# Nanobody replacements at the interface with a phage gp6-like connector protein

The target was the phage gp6-like head-tail connector protein from Ligilactobacillus agilis.

Target sequence: MVTVEDLKNSLRIDNVEDDKLIQTFINSAESYIKSAVGKQADSLENDDRYKVAVIFLAGMYYQKRAETEVKIPYQIRSIIGQLQAEYQ

Starting nanobody, numbered sequentially along the chain: QVQLQESGGGLEQPGGSLRLSCATSGVISSLVAVGWYRQAPGKQRELVATFYSDGTTIYADFVEGRFTISRDNAKNTVYLQMNGLRPEDTAVYYCHAMEPNPAEFRVRFYWGQGTQVTVSS

Structure prediction before any mutation:
């Protein structure tokens, strides 16, 4: 389970002003990854690879929130591919 | 490409109600998230509420239970029901969407043009 505190620690944020916004991006990252993995996505919640991918992607959404898009980097695409293969 | 069109803003009295609509040109259930932000004069744009593809919602703390976000998949429309309006709710309200593109490994962000909500003081 990825929390707002997990993301704030990753981004070195030490205040609460953006907590709801951060939760929004955590939920968006989870939705994207679960959709990419498919039918067994509910099994992902305790997988460390899933947690790493969510933290990284949500962090990118947060950092790039003023831009028009986020390109998912190879490292995260690789993790998503591994999860797709294992959680079919 | 997703197009977002807001409507439903206007002038209200304190304690009044408005219902904002955001029509999307795409299939709304395929979006990662769709929601509402607002920007008052001289302030930064801030989150109001977000609706996710799995049906969950998030609200900013200042909403205090007064606003409700909802979705009509058949009409590809997201709504913001605003009750208990206060003068500090005066702002331009913007629809925002996050669209995945799995083939290109991208997520795109879209904004509407905004709709003005004014609550008299």
């Amino acid at each position: 389970m990825v929390t707002v505190e997990d993301l704030k620690n990753s981004l070195r944020i030490d205040n609460v002003e953006d907590d709801k916004l951060i939760q929004t991006f955590i939920n968006s990252a989870e939705s994207y990854i679960k959709s990419a993995v498919g039918k067994q996505a509910d099994s992902l919640e305790n997988d460390d690879r899933y947690k790493v991918a969510v933290i990284f992607l949500a962090g990118m959404y947060y950092q790039k929130r003023a831009e028009t898009e986020v390109k998912i980097p190879y490292q995260i695409r690789s993790i998503i591919g591994q999860l797709q293969a294992e959680y079919q | 490409q997703v197009q977002l069109q807001e409507s439903g803003g206007g002038l209200e009295q304190p304690g009044g109600s408005l219902r904002l609509s955001c029509a999307t040109s795409g299939v709304i259930s395929s979006l990662v998230a769709v929601g509402w932000y607002r920007q008052a004069p001289g302030k930064q744009r801030e989150l109001v509420a977000t609706f996710y593809s799995d049906g969950t919602t998030i609200y900013a703390d200042f909403v205090e239970g007064r606003f409700t976000i909802s979705r009509d998949n058949a009409k590809n429309t997201v709504y913001l029901q605003m009750n208990g309006l206060r003068p500090e709710d005066t702002a331009v309200y913007y629809c925002h969407a996050m669209e995945p593109n799995p083939a290109e490994f991208r997520v795109r962000f879209y904004w509407g043009q905004g709709t003005q909500v004014t609550v008299s003081s």

All structures and binding outcomes here were predicted by computation, and none was measured in an experiment.

## The CDR3 strand and neighbouring loops

Trial 1 combined the binder replacements M98I, F105Q and F109E, and ranked far worse than the start. In CDR3, M98 had rested against target F25, S28 and Y61, F105 against target R77, and F109 against target Y61, R65, T68 and V70. The variant could not be placed reliably. Exchanging two aromatic rings for polar groups may have removed too much nonpolar contact.

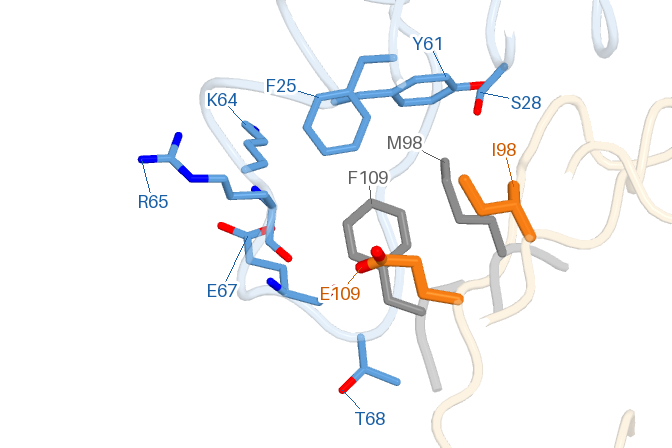
F109E and M98I near target F25, Y61, R65 and T68, with old side chains gray, new ones orange and target residues blue. Each close-up shows one of several predicted models, with close polar atoms joined by dashes; the description keeps to bonds found in a majority of the models.

In trial 2, T50S, Y52F and F109P were predicted to be severely damaging. In CDR2, T50 had grazed target T24, and Y52 had hydrogen-bonded to that residue's backbone. No dependable complex emerged. Proline was a plausible cause, since it lacks both the ring of F109 and the amide hydrogen available for backbone pairing with target T68.

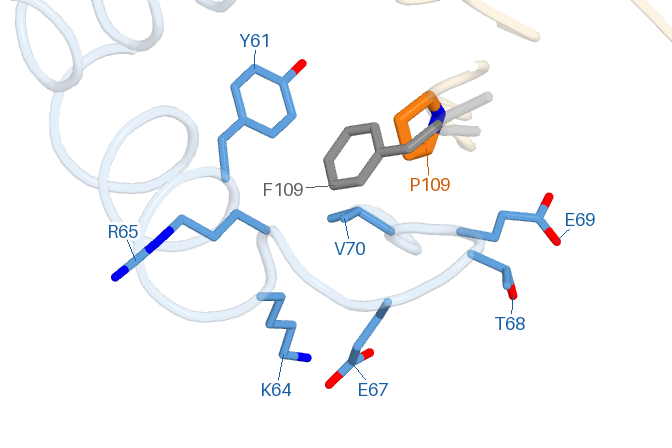
F109P beside target Y61, R65, T68 and V70.

V32S, F105E and V107H, in trial 3, also ranked far worse. Binder V32 in CDR1 had contacted target S28 and Y32, while V107 lay against target Y32 and Y61. The backbones of F105 and V107 had paired with target I72 and V70. All three sites became more polar, but the uncertain placement left the cause unresolved.

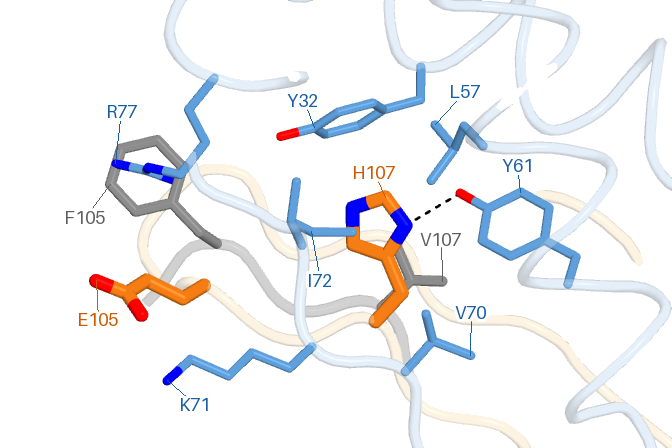
V107H and F105E among target Y32, Y61, V70, I72 and R77.

## CDR1, CDR2 and the target helix

Trial 4 made the CDR1 replacement A33P, which was predicted to be highly advantageous and was carried forward. Alanine and proline alike only brushed target S28. Binder I58 gained contact with target K20, while V32 drew back from target S28 and Y32, and S53 lost its hydrogen bond to target S31. These shifts did not explain the gain, though proline may have stiffened the loop in a useful shape.

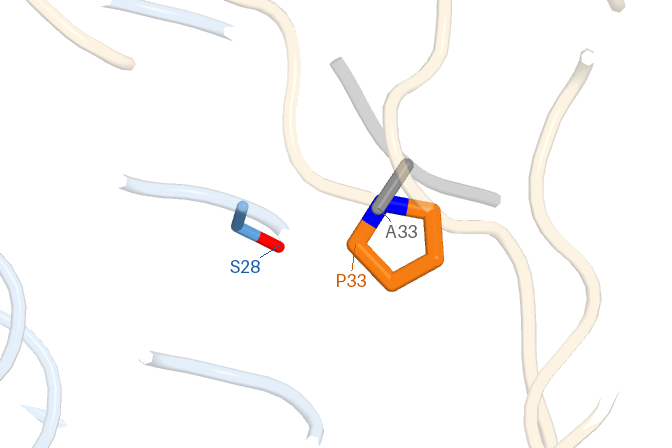
A33P next to target S28.

With Y52S, M98V and F109E, trial 5 ranked far below the best design so far and gave no trustworthy arrangement. Serine removed the ring that had covered target T24, N27 and S28, and valine shortened the reach toward target F25. As in trial 1, glutamate put a charge in place of the F109 ring, although neither trial isolated that replacement.

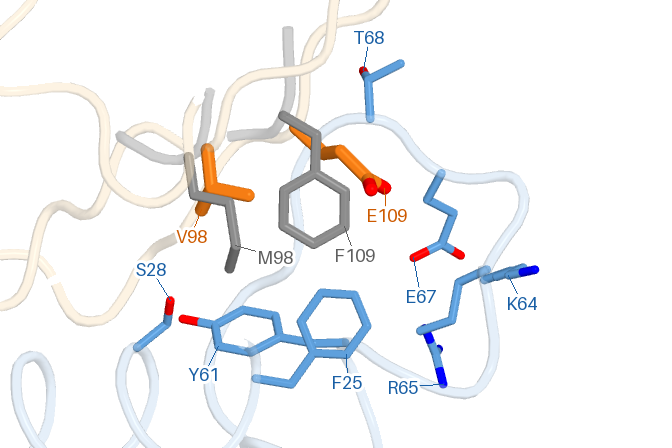
F109E and M98V near target F25, S28, Y61 and R65.

Trial 6 introduced T56M, I58F and R108N, a set predicted to be very damaging. In CDR2, T56 had skimmed target N27 and I58 had fitted against target K20, Q23 and T24. In CDR3, R108 had been loosely associated with target T68 and E69. Crowding at the helix or loss of the positive charge could have contributed, but the model was too uncertain to tell.

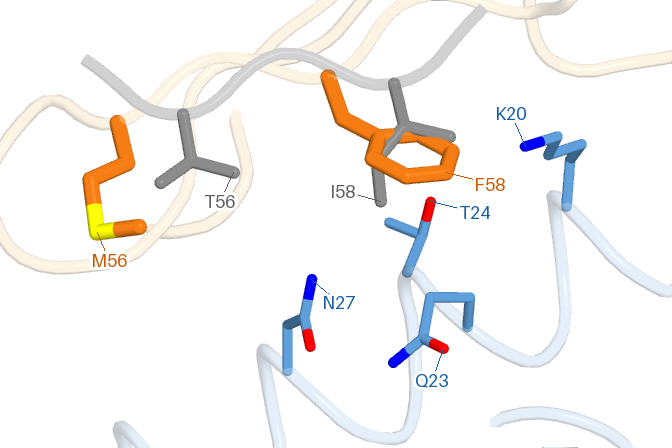
I58F and T56M facing target K20, Q23, T24 and N27.

Y52F, T57Q and R106V ranked better in trial 7, and all three were kept. F52 gave up the hydrogen bond to target T24 but still covered T24, N27 and S28, suggesting that the hydroxyl was dispensable. Binder position 57 made no lasting contact before or after. In CDR3, V106 settled against target E69 and K71, which arginine had only grazed. Valine suits an extended strand and avoids a like charge beside K71, but its share of the gain was not isolated.

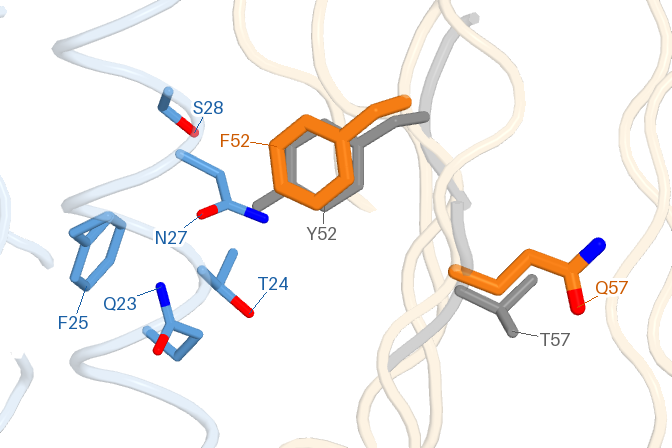
Y52F and T57Q by target T24, N27 and S28.

## CDR3 between the target's helices and strand

Trial 8 brought together V32S, P100L and V107I, and ranked far worse. Binder position 32 remained peripheral. P100 had lain against target Y32, whereas leucine met target S31 instead. I107 kept the contacts of valine and added target I72, but V106 lost target K71. Removing a proline may have loosened CDR3, and the added contact did not rescue the combination.

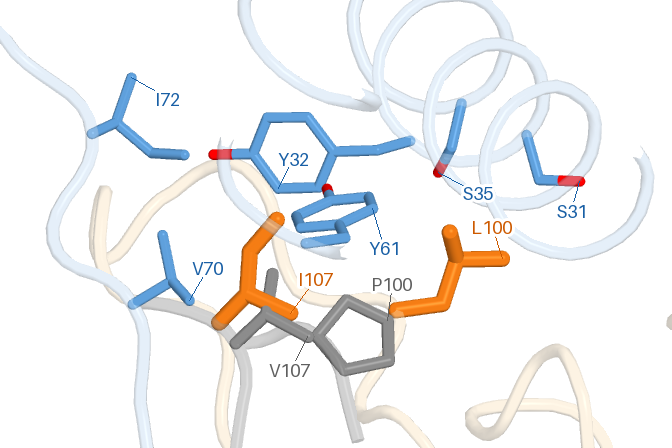
V107I and P100L among target S31, Y32, Y61 and I72.

M98I alone, in trial 9, was predicted to be tolerated, with about the same rank, and was not adopted. Isoleucine retained target F25 but lost S28 and Y61, while binder P102 moved against target Y32. The longer reach of methionine therefore seemed unnecessary, which pointed to the phenylalanine replacements as the likelier problem in trial 1.

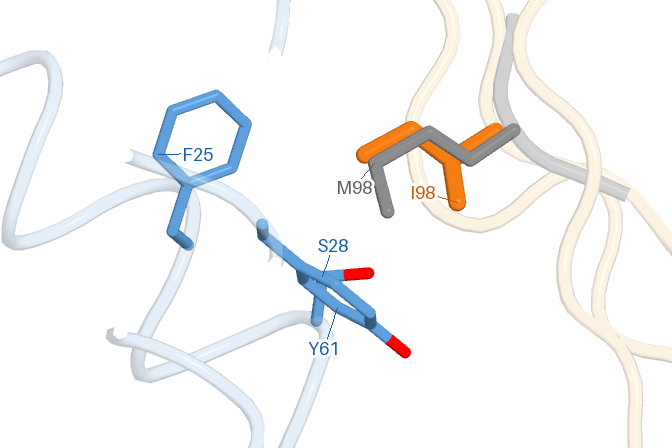
M98I facing target F25, S28 and Y61.

In trial 10, R108Y was predicted to be strongly damaging. In the best design so far, R108 formed a salt bridge with target E69. Tyrosine still touched that glutamate but could not complement its charge. This suggested that the charge pair mattered, and R108N may have carried a similar cost in trial 6.

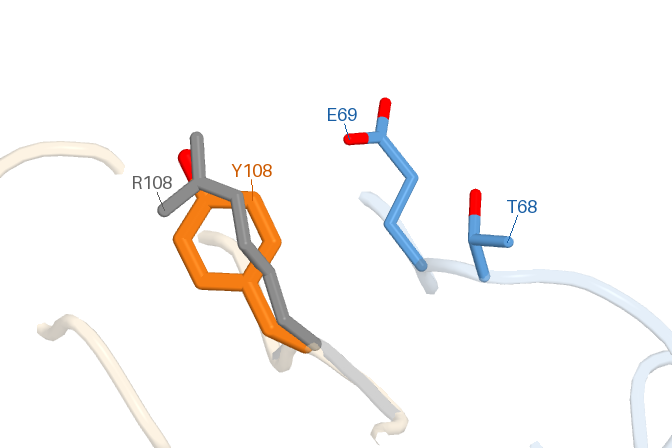
R108Y beside target T68 and E69.

The replacement F105M ranked worse in trial 11. Methionine preserved the backbone hydrogen bond with target I72 and the contacts with target I72 and R77, so the contacts did not account for the decline. A flat, rigid ring may fit this surface better than a flexible chain.

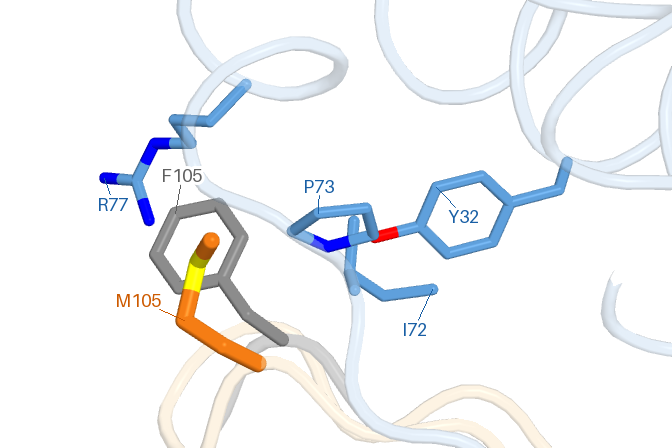
F105M near target I72, P73 and R77.

## The CDR2 face and the CDR3 loop

Trial 12 combined F52L, I58V and F109W, and was predicted to be damaging. The smaller L52 and V58 lost target S28 and Q23, respectively. W109 kept the backbone bond with target T68 but traded target R65 for E69. Binder S53 formed new hydrogen bonds to target N27, which apparently did not offset the altered fit at the replaced sites.

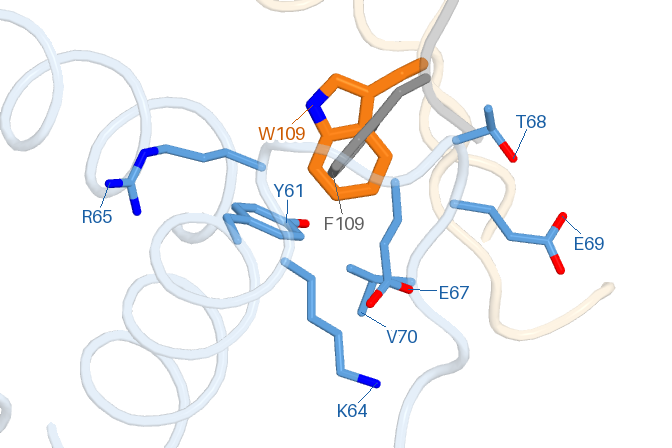
W109 replacing F109 among target Y61, R65, T68, E69 and V70.

P102D left the ranking essentially unchanged in trial 13 and was not kept. P102 in CDR3 had made only glancing contact with target Y32, and aspartate made no persistent contact. Elsewhere, binder P33 gained target S28, I58 gained target N27, and F105 lost side-chain contact with target I72. Position 102 appeared peripheral enough to accept a charge.

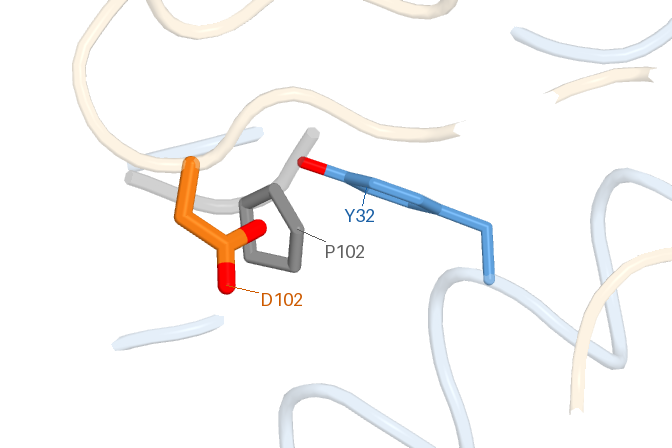
P102D near target Y32.

In trial 14, T50S, M98G and F105H were predicted to be tolerated but brought no clear gain, so the best design so far stood. S50 hydrogen-bonded to target T24, where threonine had simply rested. G98 lost all of methionine's contacts, and binder V107 and F109 lost target Y61 and R65, respectively. H105 kept the backbone bond with target I72 and the contact with R77, consistent with a preference for a ring there. Gains and losses may have cancelled.

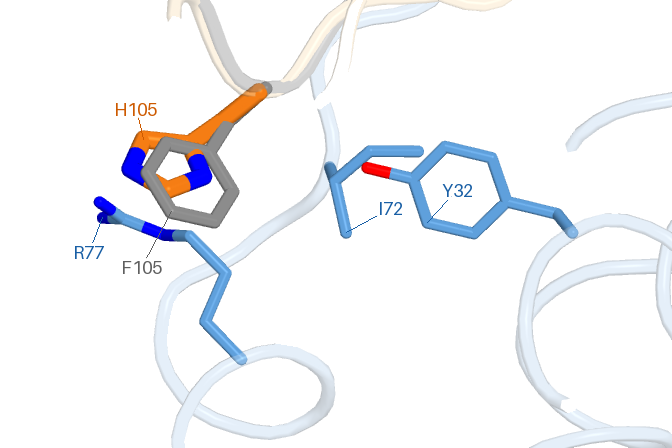
F105H beside target Y32, I72 and R77.

## The paired strands and adjoining helical surface

Trial 15 made the replacement V106P and ranked far worse. Valine had lain against target E69 and K71, whereas proline only skimmed target E69 and V70. Position 106 sits between residues whose backbones pair with the target, so proline probably strained the strand. A new hydrogen bond from binder T50 to target T24 did not compensate.

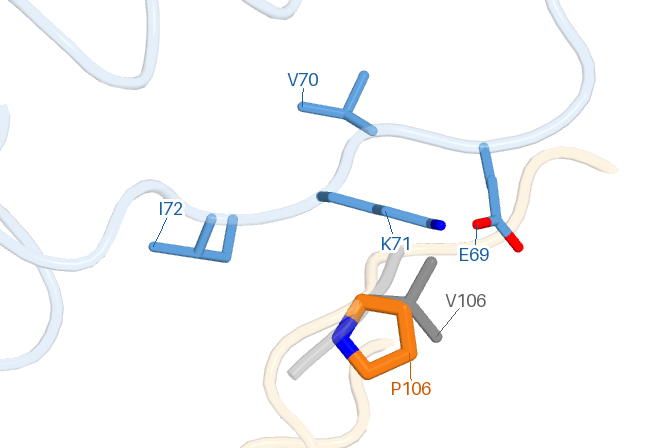
V106P alongside target E69, V70, K71 and I72.

For I58L, M98Y and P102L in trial 16, the prediction was heavy damage. L58 lost target T24, Y98 met the same residues as methionine, and L102 spread over target Y32, S35 and A36. Binder F52 lost target S28 and F109 lost target R65, although other contacts formed. A bulky tyrosine may have displaced its neighbours, but no single replacement could be blamed.

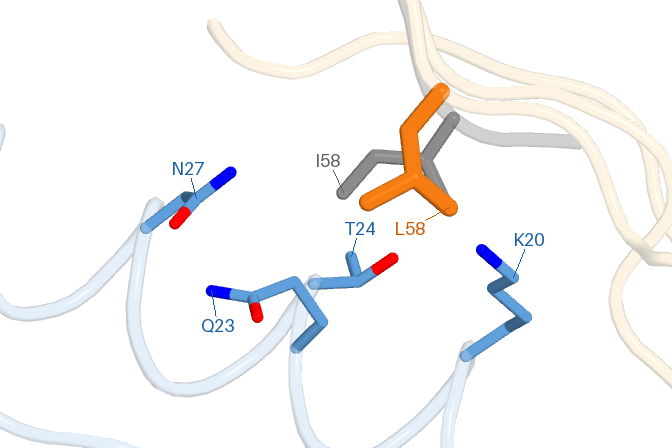
I58L facing target K20, Q23, T24 and N27.

F109Q ranked worse in trial 17. Glutamine kept the backbone pairing with target T68 and added a hydrogen bond to the backbone of target E67. It lost the ring's contacts with target Y61, R65, T68 and V70, however. Together with the earlier variants at this position, this suggested a site suited to a nonpolar ring of phenylalanine's size.

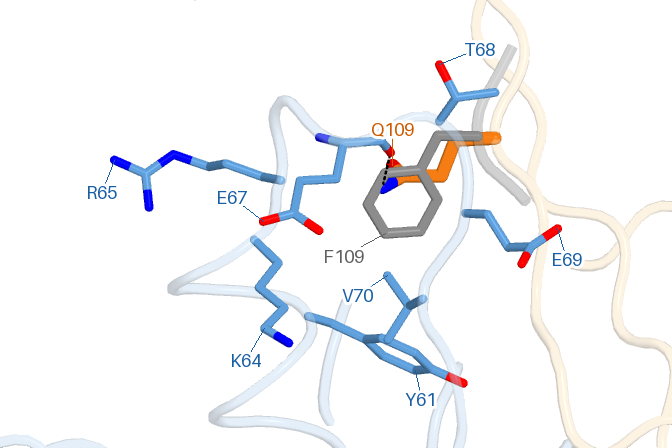
F109Q among target Y61, R65, E67, T68 and V70.

Trial 18 combined S30N, M98I and V107T, which were predicted to be advantageous and were retained. Position 30 in CDR1 stayed clear of the target, and I98 contacted target F25 and S28 but not Y61. T107 lost target Y32 but kept the backbone bond with V70 and the contact with Y61, to which it now also hydrogen-bonded. Threonine adds a hydroxyl while preserving valine's branched shape. Since M98I alone had been neutral, V107T was a plausible source of the gain, though it was never tested separately.

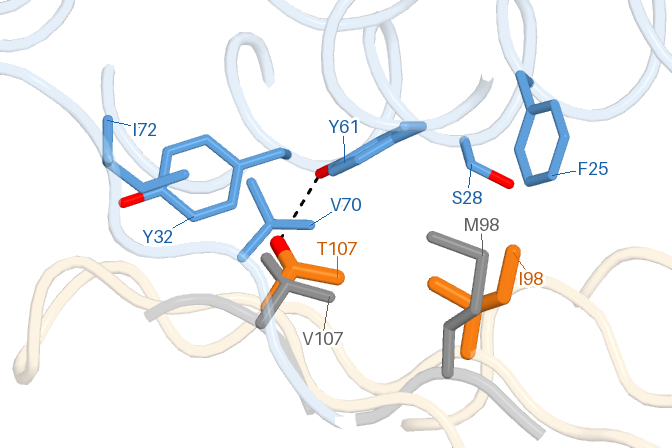
V107T and M98I among target F25, S28, Y61 and V70.

## The interface as a whole

The design from trial 18 was the best overall. It ranked far better than the start and had a confidently predicted interface, carrying S30N, A33P, Y52F, T57Q, M98I, R106V and V107T.

Final sequence: QVQLQESGGGLEQPGGSLRLSCATSGVISNLVPVGWYRQAPGKQRELVATFFSDGTQIYADFVEGRFTISRDNAKNTVYLQMNGLRPEDTAVYYCHAIEPNPAEFVTRFYWGQGTQVTVSS

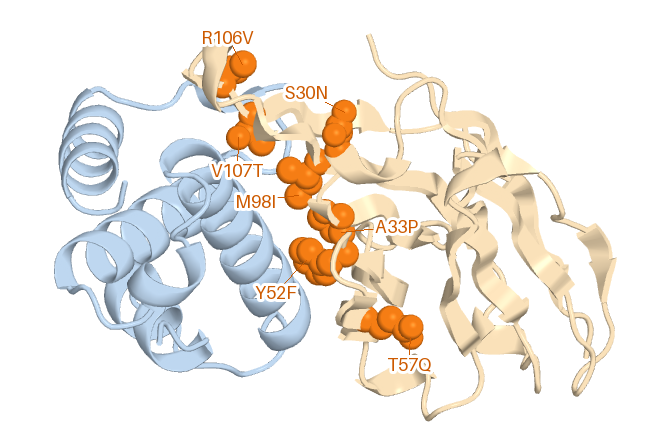
The whole final complex, with the target pale blue, the binder pale orange and side chains that differ from the start as orange spheres.

The predictions favored an extended CDR3 strand whose residues 105, 107 and 109 paired through their backbones with target I72, V70 and T68. Along it, they favored a ring at 105 against target R77, valine at 106, arginine at 108 opposite target E69, and phenylalanine at 109 against target Y61, R65 and V70. A small branched residue suited 107, where threonine could hydrogen-bond to target Y61.

On the helical side, the favored design had proline at binder position 33, an aromatic ring at 52 over target T24 and N27, isoleucine at 58 and P100 against target Y32. Framework residues Y37, L47 and D61, which were never varied, met target L21 and K20. Binder positions 98 and 102 were more permissive.

The predictions argued against proline within the paired strand, loss of the charge at 108, and polar or larger residues at 109. Extra contacts were not enough when they came at the expense of this fit.